Side-chain substitutions in a nanobody against a DUF503 domain-containing protein

Target sequence: MTIGFCLLELYLPESGSLKGKRSILEGLTKRVRNKFNISISELSDNDLWQKAVLGVAIVCNDSRHANQVLSKVVDLVQKDHRVHLVDYSLEMI

Starting nanobody sequence: QVQLVESGGGLVQAGGSLRLSCAASRRGGKLLSAAWFRQAPGKEREFVAKIHFETDTETYGDSVKGRFTISRDNAEYLVYLQMDSLKPEDTAVYYCAALFREYRGGRRIYSYYWGQGTQVTVSS

This is the structural model for those sequences.
Amino acid sequence: MTIGFCLLELYLPESGSLKGKRSILEGLTKRVRNKFNISISELSDNDLWQKAVLGVAIVCNDSRHANQVLSKVVDLVQKDHRVHLVDYSLEMI
Amino acid sequence: QVQLVESGGGLVQAGGSLRLSCAASRRGGKLLSAAWFRQAPGKEREFVAKIHFETDTETYGDSVKGRFTISRDNAEYLVYLQMDSLKPEDTAVYYCAALFREYRGGRRIYSYYWGQGTQVTVSS
Repeated sequence: MTIGFCLLELYLPESGSLKGKRSILEGLTKRVRNKFNISISELSDNDLWQKAVLGVAIVCNDSRHANQVLSKVVDLVQKDHRVHLVDYSLEMI
Repeated sequence: QVQLVESGGGLVQAGGSLRLSCAASRRGGKLLSAAWFRQAPGKEREFVAKIHFETDTETYGDSVKGRFTISRDNAEYLVYLQMDSLKPEDTAVYYCAALFREYRGGRRIYSYYWGQGTQVTVSS
């Protein structure tokens, strides 16, 4: 059994409010959930409207599959022009 | 405190090409990503293209996909926009923007800078 975990640190330069930030992130996280069998949630503090941290997790029996899925999630996140990837990490547990 | 300077704008006939450049005038950190936006008179600013420097992931707006190419030169903090098959609706002021990671007192800070813009005019 493998747990894959991905942290995504994002910058949202076009966000002008916490409401705007939530709208961008809700759309993004919905798209990720719709395409992949994963758990995703914002882990960042609500006070920073131009920054976000997303956590993504997958449970499966193959660490190669987990890594491939999480890498595709990173790719999908990068395709959203309203977010900029600041840093990310992938970890197999 | 970092200024981005666009260049390469001008007048071109429909079907022609232009190459825009964006250079940082001062540097004090690591360039993480860069983007091009454009704004035509009376319209809202429109996303054109983005590049992430570590992964080389490129993203394009639907209206320019297949015609425009974003690229970069790491050694010179230069970002380019190659614009081919230009149309009159591509007429706009083009702005570059860039995300830098900087350190201040041992802390990471992230700063997003905008250029002043360069005019691109495509005549029919």

The site spans several target strands, the end of a helix and nearby loops. The nanobody's CDR2 lies against target Gln78 to Leu85, making several hydrogen bonds to the backbone, while CDR3 covers Tyr11, Pro13, Lys51, His84 and Val86. CDR1 and the framework add further contacts. Numbering runs sequentially along each chain, without an antibody scheme, and substitutions are always in the nanobody. Every structure and effect here is computed, and none has been measured.

Variant 1. Leu99 to Phe enlarges a CDR3 side chain that rests on target Tyr11 and His84. Predicted binding is weaker than for the starting design, which is kept. No reliable binding mode emerges, so the cause is uncertain, but a rigid ring may fit poorly in the space leucine fills.

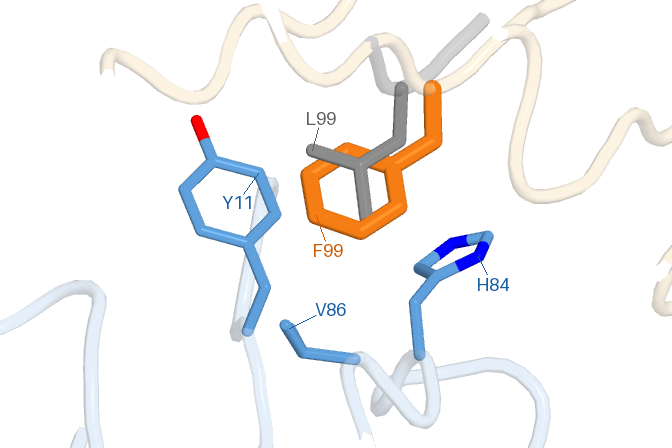
Leu99 to Phe near target Tyr11, His84 and Val86, with the old side chain in gray, the new one in orange and target residues in blue. Dashes in these pictures mark polar contacts in a single prediction; the description keeps to bonds found in a majority of the models.

Variant 2. His52 to Gln alters a CDR2 residue that lies against target Leu85 and hydrogen-bonds to its backbone. This variant is expected to be a stronger binder and becomes the best design so far. Glutamine keeps both interactions and also reaches target Gln78, while nanobody Tyr110 gains a hydrogen bond to target Glu9. A flexible amide probably satisfies the backbone while fitting its neighbors more closely than the ring does.

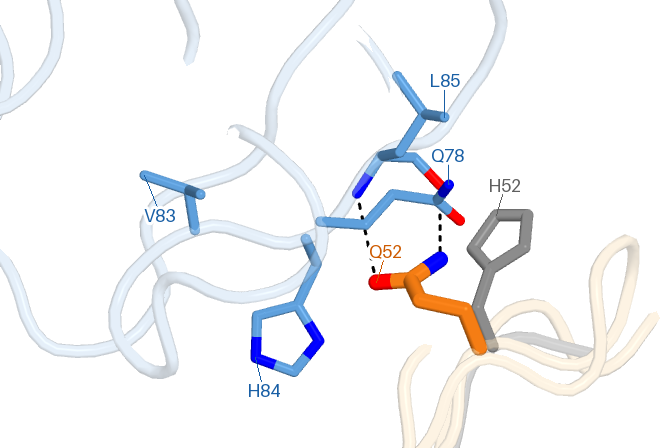
His52 to Gln beside target Gln78, Val83, His84 and Leu85.

Variant 3. Tyr112 to Leu removes a CDR3 ring that sits on target Pro13 and His84. Predicted binding is greatly reduced, and the substitution is dropped. The complex cannot be modelled with confidence. Proline and histidine both pack well against aromatic faces, which a branched leucine may be unable to imitate.

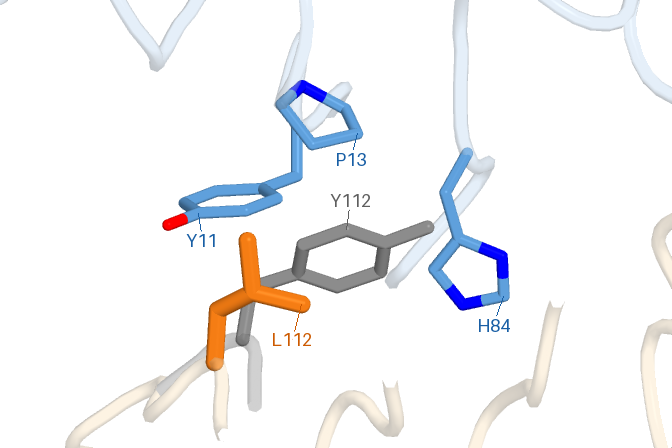
Tyr112 to Leu with target Tyr11, Pro13 and His84.

Variant 4. Tyr110 to Gly deletes a CDR3 side chain that hydrogen-bonds to target Glu9 and covers Tyr11, Lys51 and Val86. Predicted binding is essentially unchanged, so tyrosine stays. Glycine only grazes Lys51 and Val86. Elsewhere, CDR2 loses some packing on target Gln78 and Leu85, but nanobody Thr59 gains contacts with Lys79 and His81, and Leu99 with Val86. This resettling may offset the missing ring.

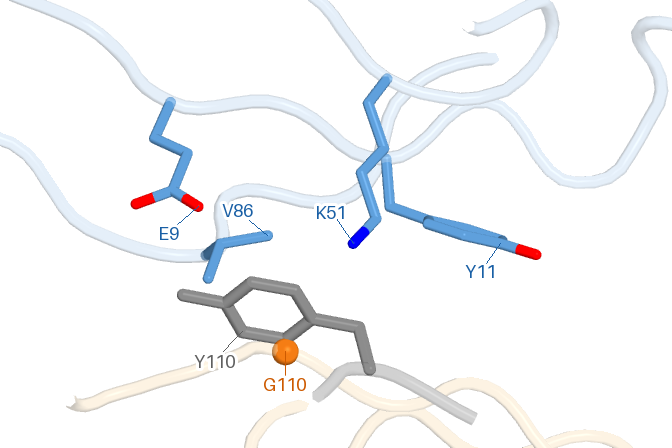
Tyr110 to Gly with target Glu9, Tyr11, Lys51 and Val86.

Variant 5. Gln52 to Ile puts a hydrocarbon in place of the amide that contacts target Gln78 and Leu85 and bonds to the Leu85 backbone. The result is expected to be a much weaker binder, and glutamine is retained. No dependable complex is predicted. Unlike histidine and glutamine, isoleucine has no side-chain group for hydrogen bonding, so it could leave a backbone group buried without a partner.

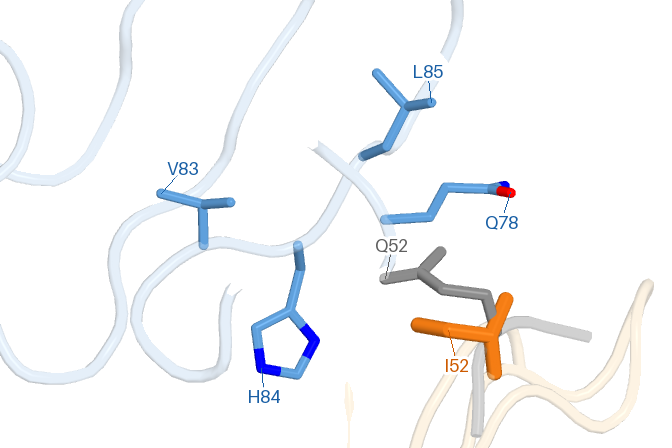
Gln52 to Ile next to target Gln78, Val83, His84 and Leu85.

Variant 6. Thr57 to Phe enlarges a CDR2 residue that touches Gln78 and Lys79 on the target helix. The substitution is expected to enhance affinity and is carried forward alongside Gln52. The ring keeps both contacts and extends to Asp75, one turn earlier. Although these target residues are polar, their side chains contain carbon stretches that a broad ring can cover, which likely explains the gain.

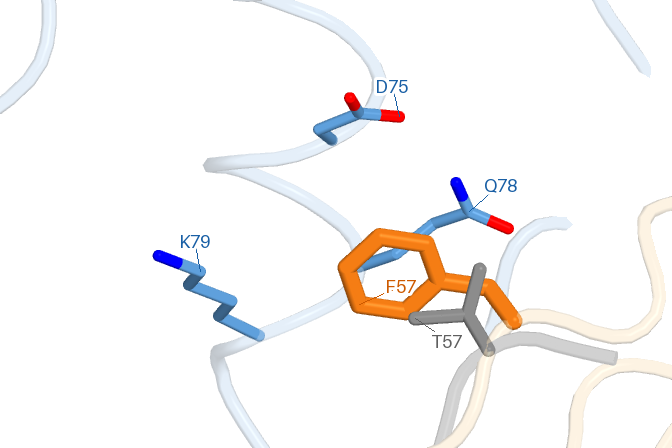
Thr57 to Phe by target Asp75, Gln78 and Lys79.

Variant 7. Tyr112 to Arg exchanges the ring on target Pro13 and His84 for a long, positively charged side chain. Predicted binding is far weaker, so the best design so far stands. The modelling yields no convincing arrangement of the two proteins. Despite the acidic target Glu14 nearby, charge seems a poor replacement for aromatic packing.

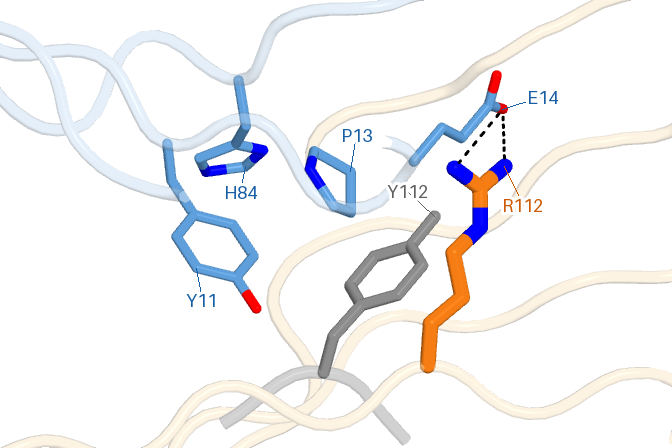
Tyr112 to Arg with target Tyr11, Pro13, Glu14 and His84.

Variant 8. Thr59 to Asp changes a CDR2 residue that hydrogen-bonds to the backbone of target Gln78 and leans on Lys79. This is expected to reduce affinity sharply and is not kept. Aspartate still touches Lys79 but loses the hydrogen bond, and nanobody Ser33, Lys50 and Gln52 all lose their packing on target His84. Backbone carbonyls at a helix end need a hydrogen donor, which threonine offers and a carboxylate does not.

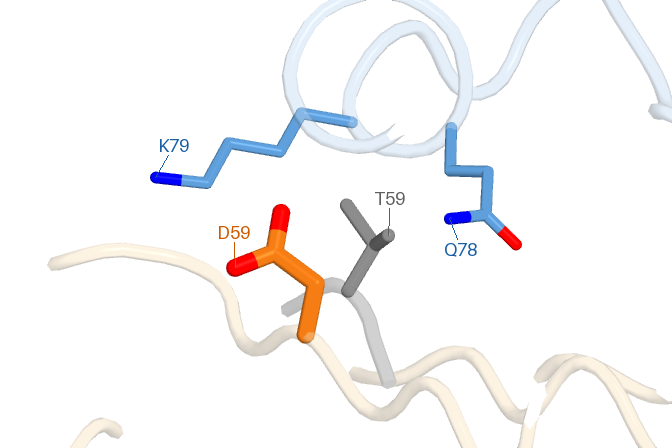
Thr59 to Asp beside target Gln78 and Lys79.

Variant 9. Tyr112 to Leu is tried again, now with Phe57 present, replacing the ring on target Pro13 and His84. The variant is expected to be a far weaker binder and is discarded. As before, no trustworthy binding mode appears, suggesting that better packing on the helix cannot make up for this change in CDR3.

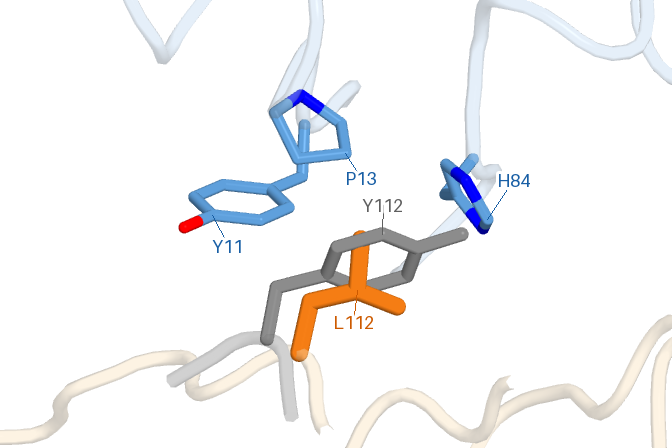
Tyr112 to Leu in the Phe57 design, near target Tyr11, Pro13 and His84.

Variant 10. Thr59 to Arg places a long cation where threonine bonds to the target Gln78 backbone and contacts Lys79. Predicted binding is severely reduced, and threonine remains. The complex is too uncertain for its contacts to be read. Arginine can donate hydrogen bonds, but it is probably too long to reproduce this one, and Lys79 may repel it.

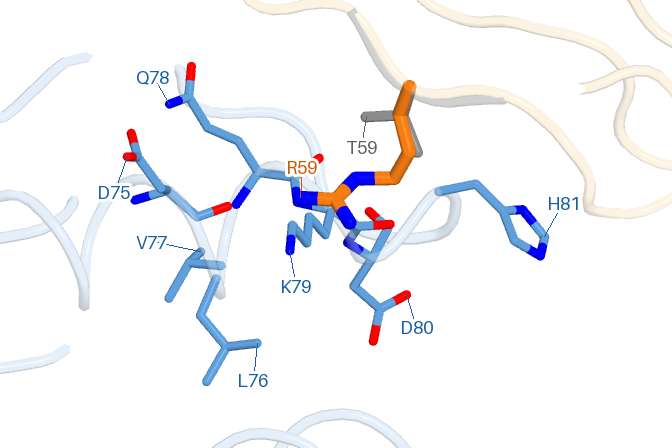
Thr59 to Arg, laid onto the earlier design's pose, with target residues Asp75 through His81.

Variant 11. Tyr110 to Val shrinks the residue that bonds to target Glu9 and spans Tyr11, Lys51 and Val86. Predicted binding is about the same, and the substitution is not adopted. Valine contacts only Val86. Nanobody Tyr112 picks up target Tyr11, while Lys50 loses packing on target His81 and Leu99 on His84. Together with the glycine result, this suggests that the many contacts of Tyr110 are dispensable.

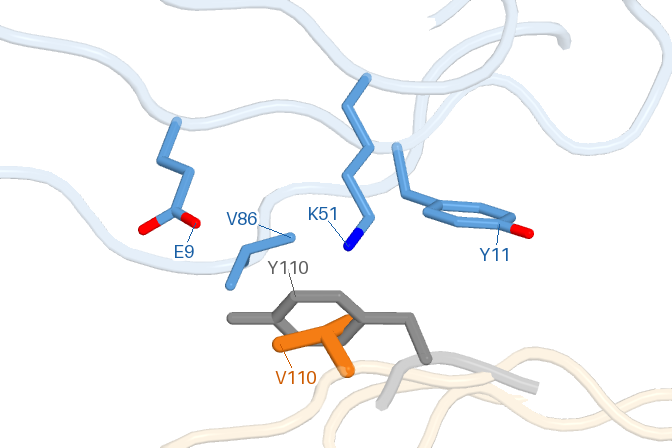
Tyr110 to Val with target Glu9, Tyr11, Lys51 and Val86.

Variant 12. Leu99 to Phe returns, this time alongside Gln52 and Phe57, at the position resting on target Tyr11 and His84. It is expected to reduce affinity greatly, so leucine stays. The ring keeps both contacts and adds Val86, but nanobody Leu32 loses Val86, and Ser33 and Lys50 no longer pack on His84. The extra bulk appears to gain a contact by displacing its neighbors.

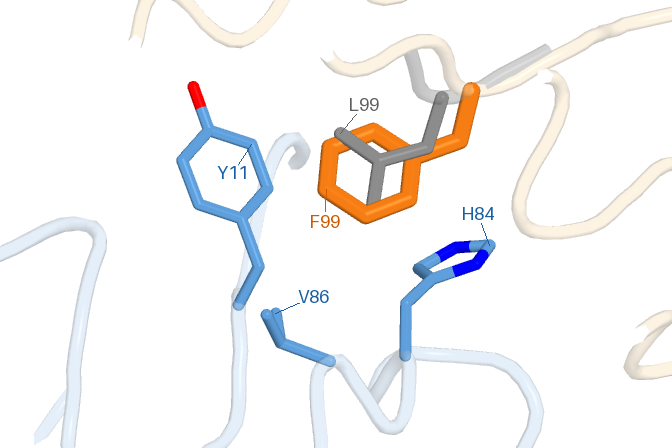
Leu99 to Phe in the Gln52 and Phe57 design, near target Tyr11, His84 and Val86.

Variant 13. Phe57 to Tyr adds a hydroxyl to the ring lying over target Asp75, Gln78 and Lys79. No real change in affinity is expected, and phenylalanine is kept. Tyrosine covers the same residues without a new hydrogen bond, so the ring itself seems to provide the benefit.

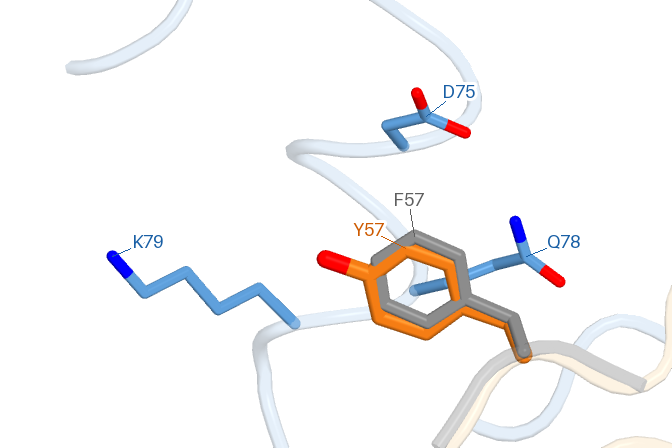
Phe57 to Tyr over target Asp75, Gln78 and Lys79.

Variant 14. Arg108 to Lys shortens a CDR3 cation that, in the best design so far, only brushes target Glu9. Predicted binding is effectively unchanged, leaving arginine in place. Lysine forms a salt bridge with Glu9, while nanobody Ser33 loses packing on target His84. The two may cancel, or the salt bridge may be worth little because water competes for both charges.

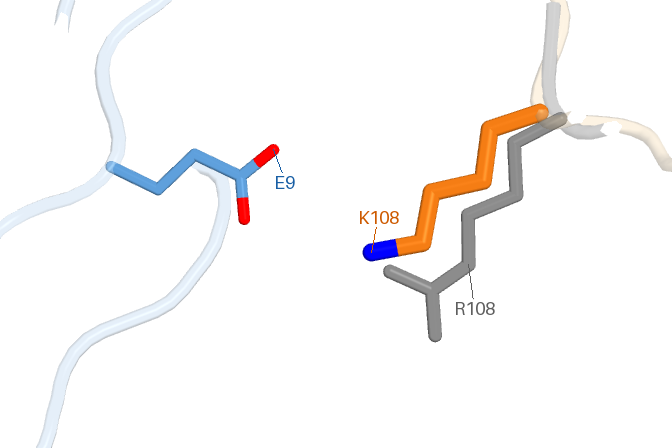
Arg108 to Lys near target Glu9.

Variant 15. Thr55 to Ile removes the hydroxyl from a CDR2 residue that hydrogen-bonds to target Gln78 and packs against Gln78 and Tyr88. Predicted binding is much weaker, and the variant is set aside. With no reliable model of the complex, the reason is tentative: isoleucine keeps the branched shape of threonine, but lacks its polar group and needs more room.

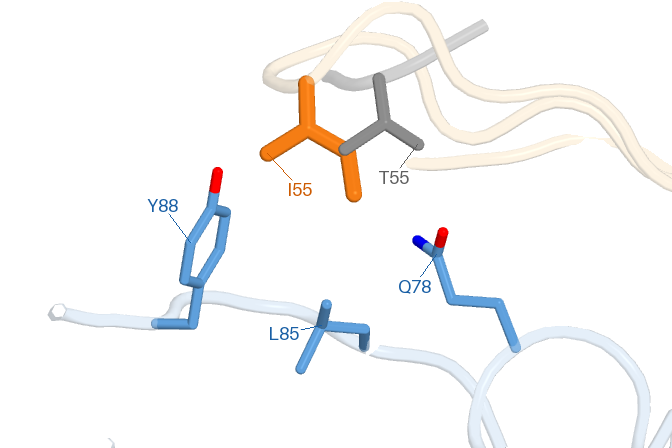
Thr55 to Ile among target Gln78, Leu85 and Tyr88.

Variant 16. Ser33 to His introduces a ring at a small CDR1 residue that touches and hydrogen-bonds to target His84. A much weaker binder is expected, so serine stays. The nanobody finds no well-defined position on the target. Several nanobody side chains already surround His84, and there is probably no space for another ring, even a polar one.

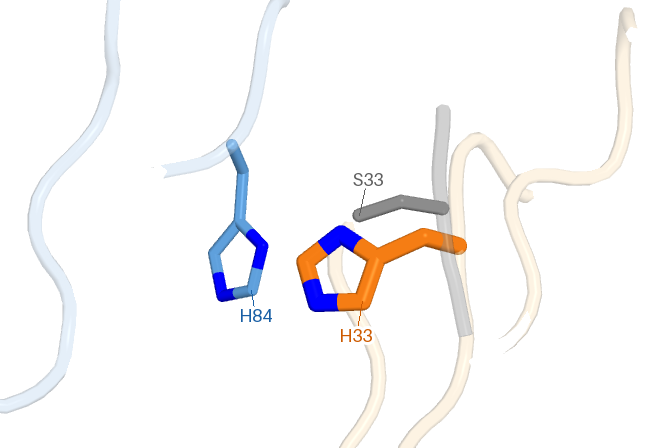
Ser33 to His beside target His84.

Variant 17. Tyr112 to Phe takes only the hydroxyl from the ring on target Pro13 and His84. Predicted binding holds roughly steady, and tyrosine is retained. Phenylalanine preserves both contacts, though nanobody Lys50 loses packing on target His81. Set against leucine and arginine, this points to the aromatic ring as the feature that matters.

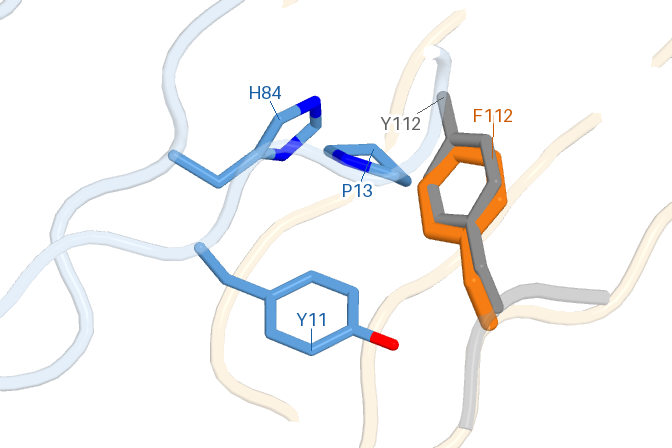
Tyr112 to Phe with target Tyr11, Pro13 and His84.

Variant 18. Thr59 to Phe puts a ring where threonine contacts target Lys79 and bonds to the Gln78 backbone. The substitution is expected to reduce affinity markedly and is left out. No credible complex results. With acidic, basic and aromatic replacements all faring badly, the position seems to need a compact hydrogen-bond donor.

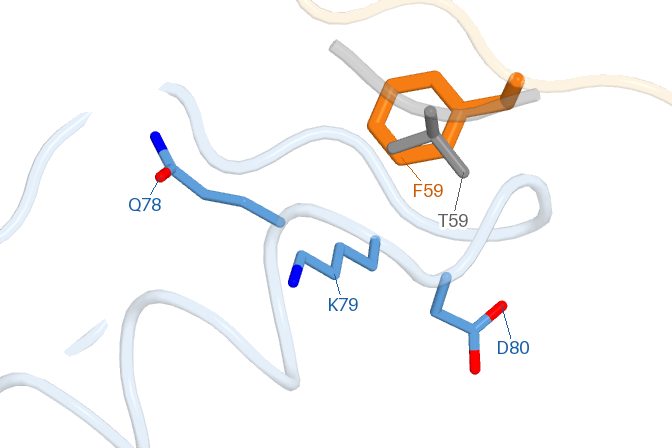
Thr59 to Phe next to target Gln78, Lys79 and Asp80.

Variant 19. Glu54 to Ile replaces an acidic CDR2 residue that has no lasting contact with the target. Predicted binding is improved, and this becomes the best design so far. Isoleucine packs on target Leu85 and Tyr88, so an idle position now covers a hydrophobic patch. Removing a negative charge near target Asp87 may also help.

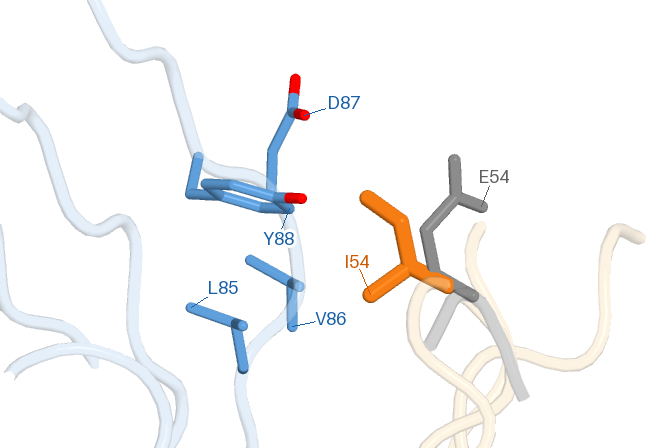
Glu54 to Ile beside target Leu85, Val86, Asp87 and Tyr88.

The best design overall is variant 19, which combines His52 to Gln, Thr57 to Phe and Glu54 to Ile, all in CDR2. It is expected to be a much stronger binder than the starting nanobody, and its interface is modelled with confidence.

Final nanobody sequence: QVQLVESGGGLVQAGGSLRLSCAASRRGGKLLSAAWFRQAPGKEREFVAKIQFITDFETYGDSVKGRFTISRDNAEYLVYLQMDSLKPEDTAVYYCAALFREYRGGRRIYSYYWGQGTQVTVSS

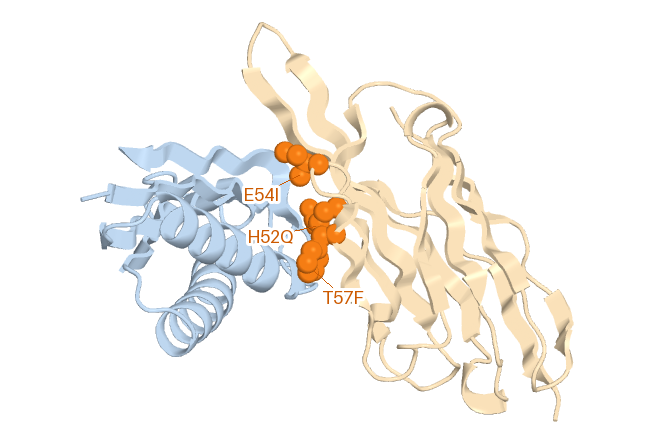
The whole final complex, with the target in pale blue, the nanobody in pale orange and the side chains that differ from the start as orange spheres.

Against this target, the predictions favor a polar CDR2 core with nonpolar packing around it. Nanobody Gln52 bonds to the target Leu85 backbone, Thr55 to Gln78, and Thr59 to the Gln78 backbone. Lys50, which was not varied, bonds to the backbone of target Gln78, Asp80 and Val83. Beside this core, the favored choices are an aromatic ring at position 57, over target Asp75, Gln78 and Lys79, and a hydrophobic side chain such as isoleucine at 54, on Leu85 and Tyr88.

Around target His84, the predictions favor a small serine at nanobody position 33, leucine at 99, and tyrosine or phenylalanine at 112, which also covers Pro13. Position 110 tolerates much smaller residues, and 108 accepts either arginine or lysine. They argue against adding bulk at 33 or 99, losing the ring at 112, placing charged or large residues at 59, and trading the hydrogen-bonding side chains at 52 and 55 for hydrocarbon.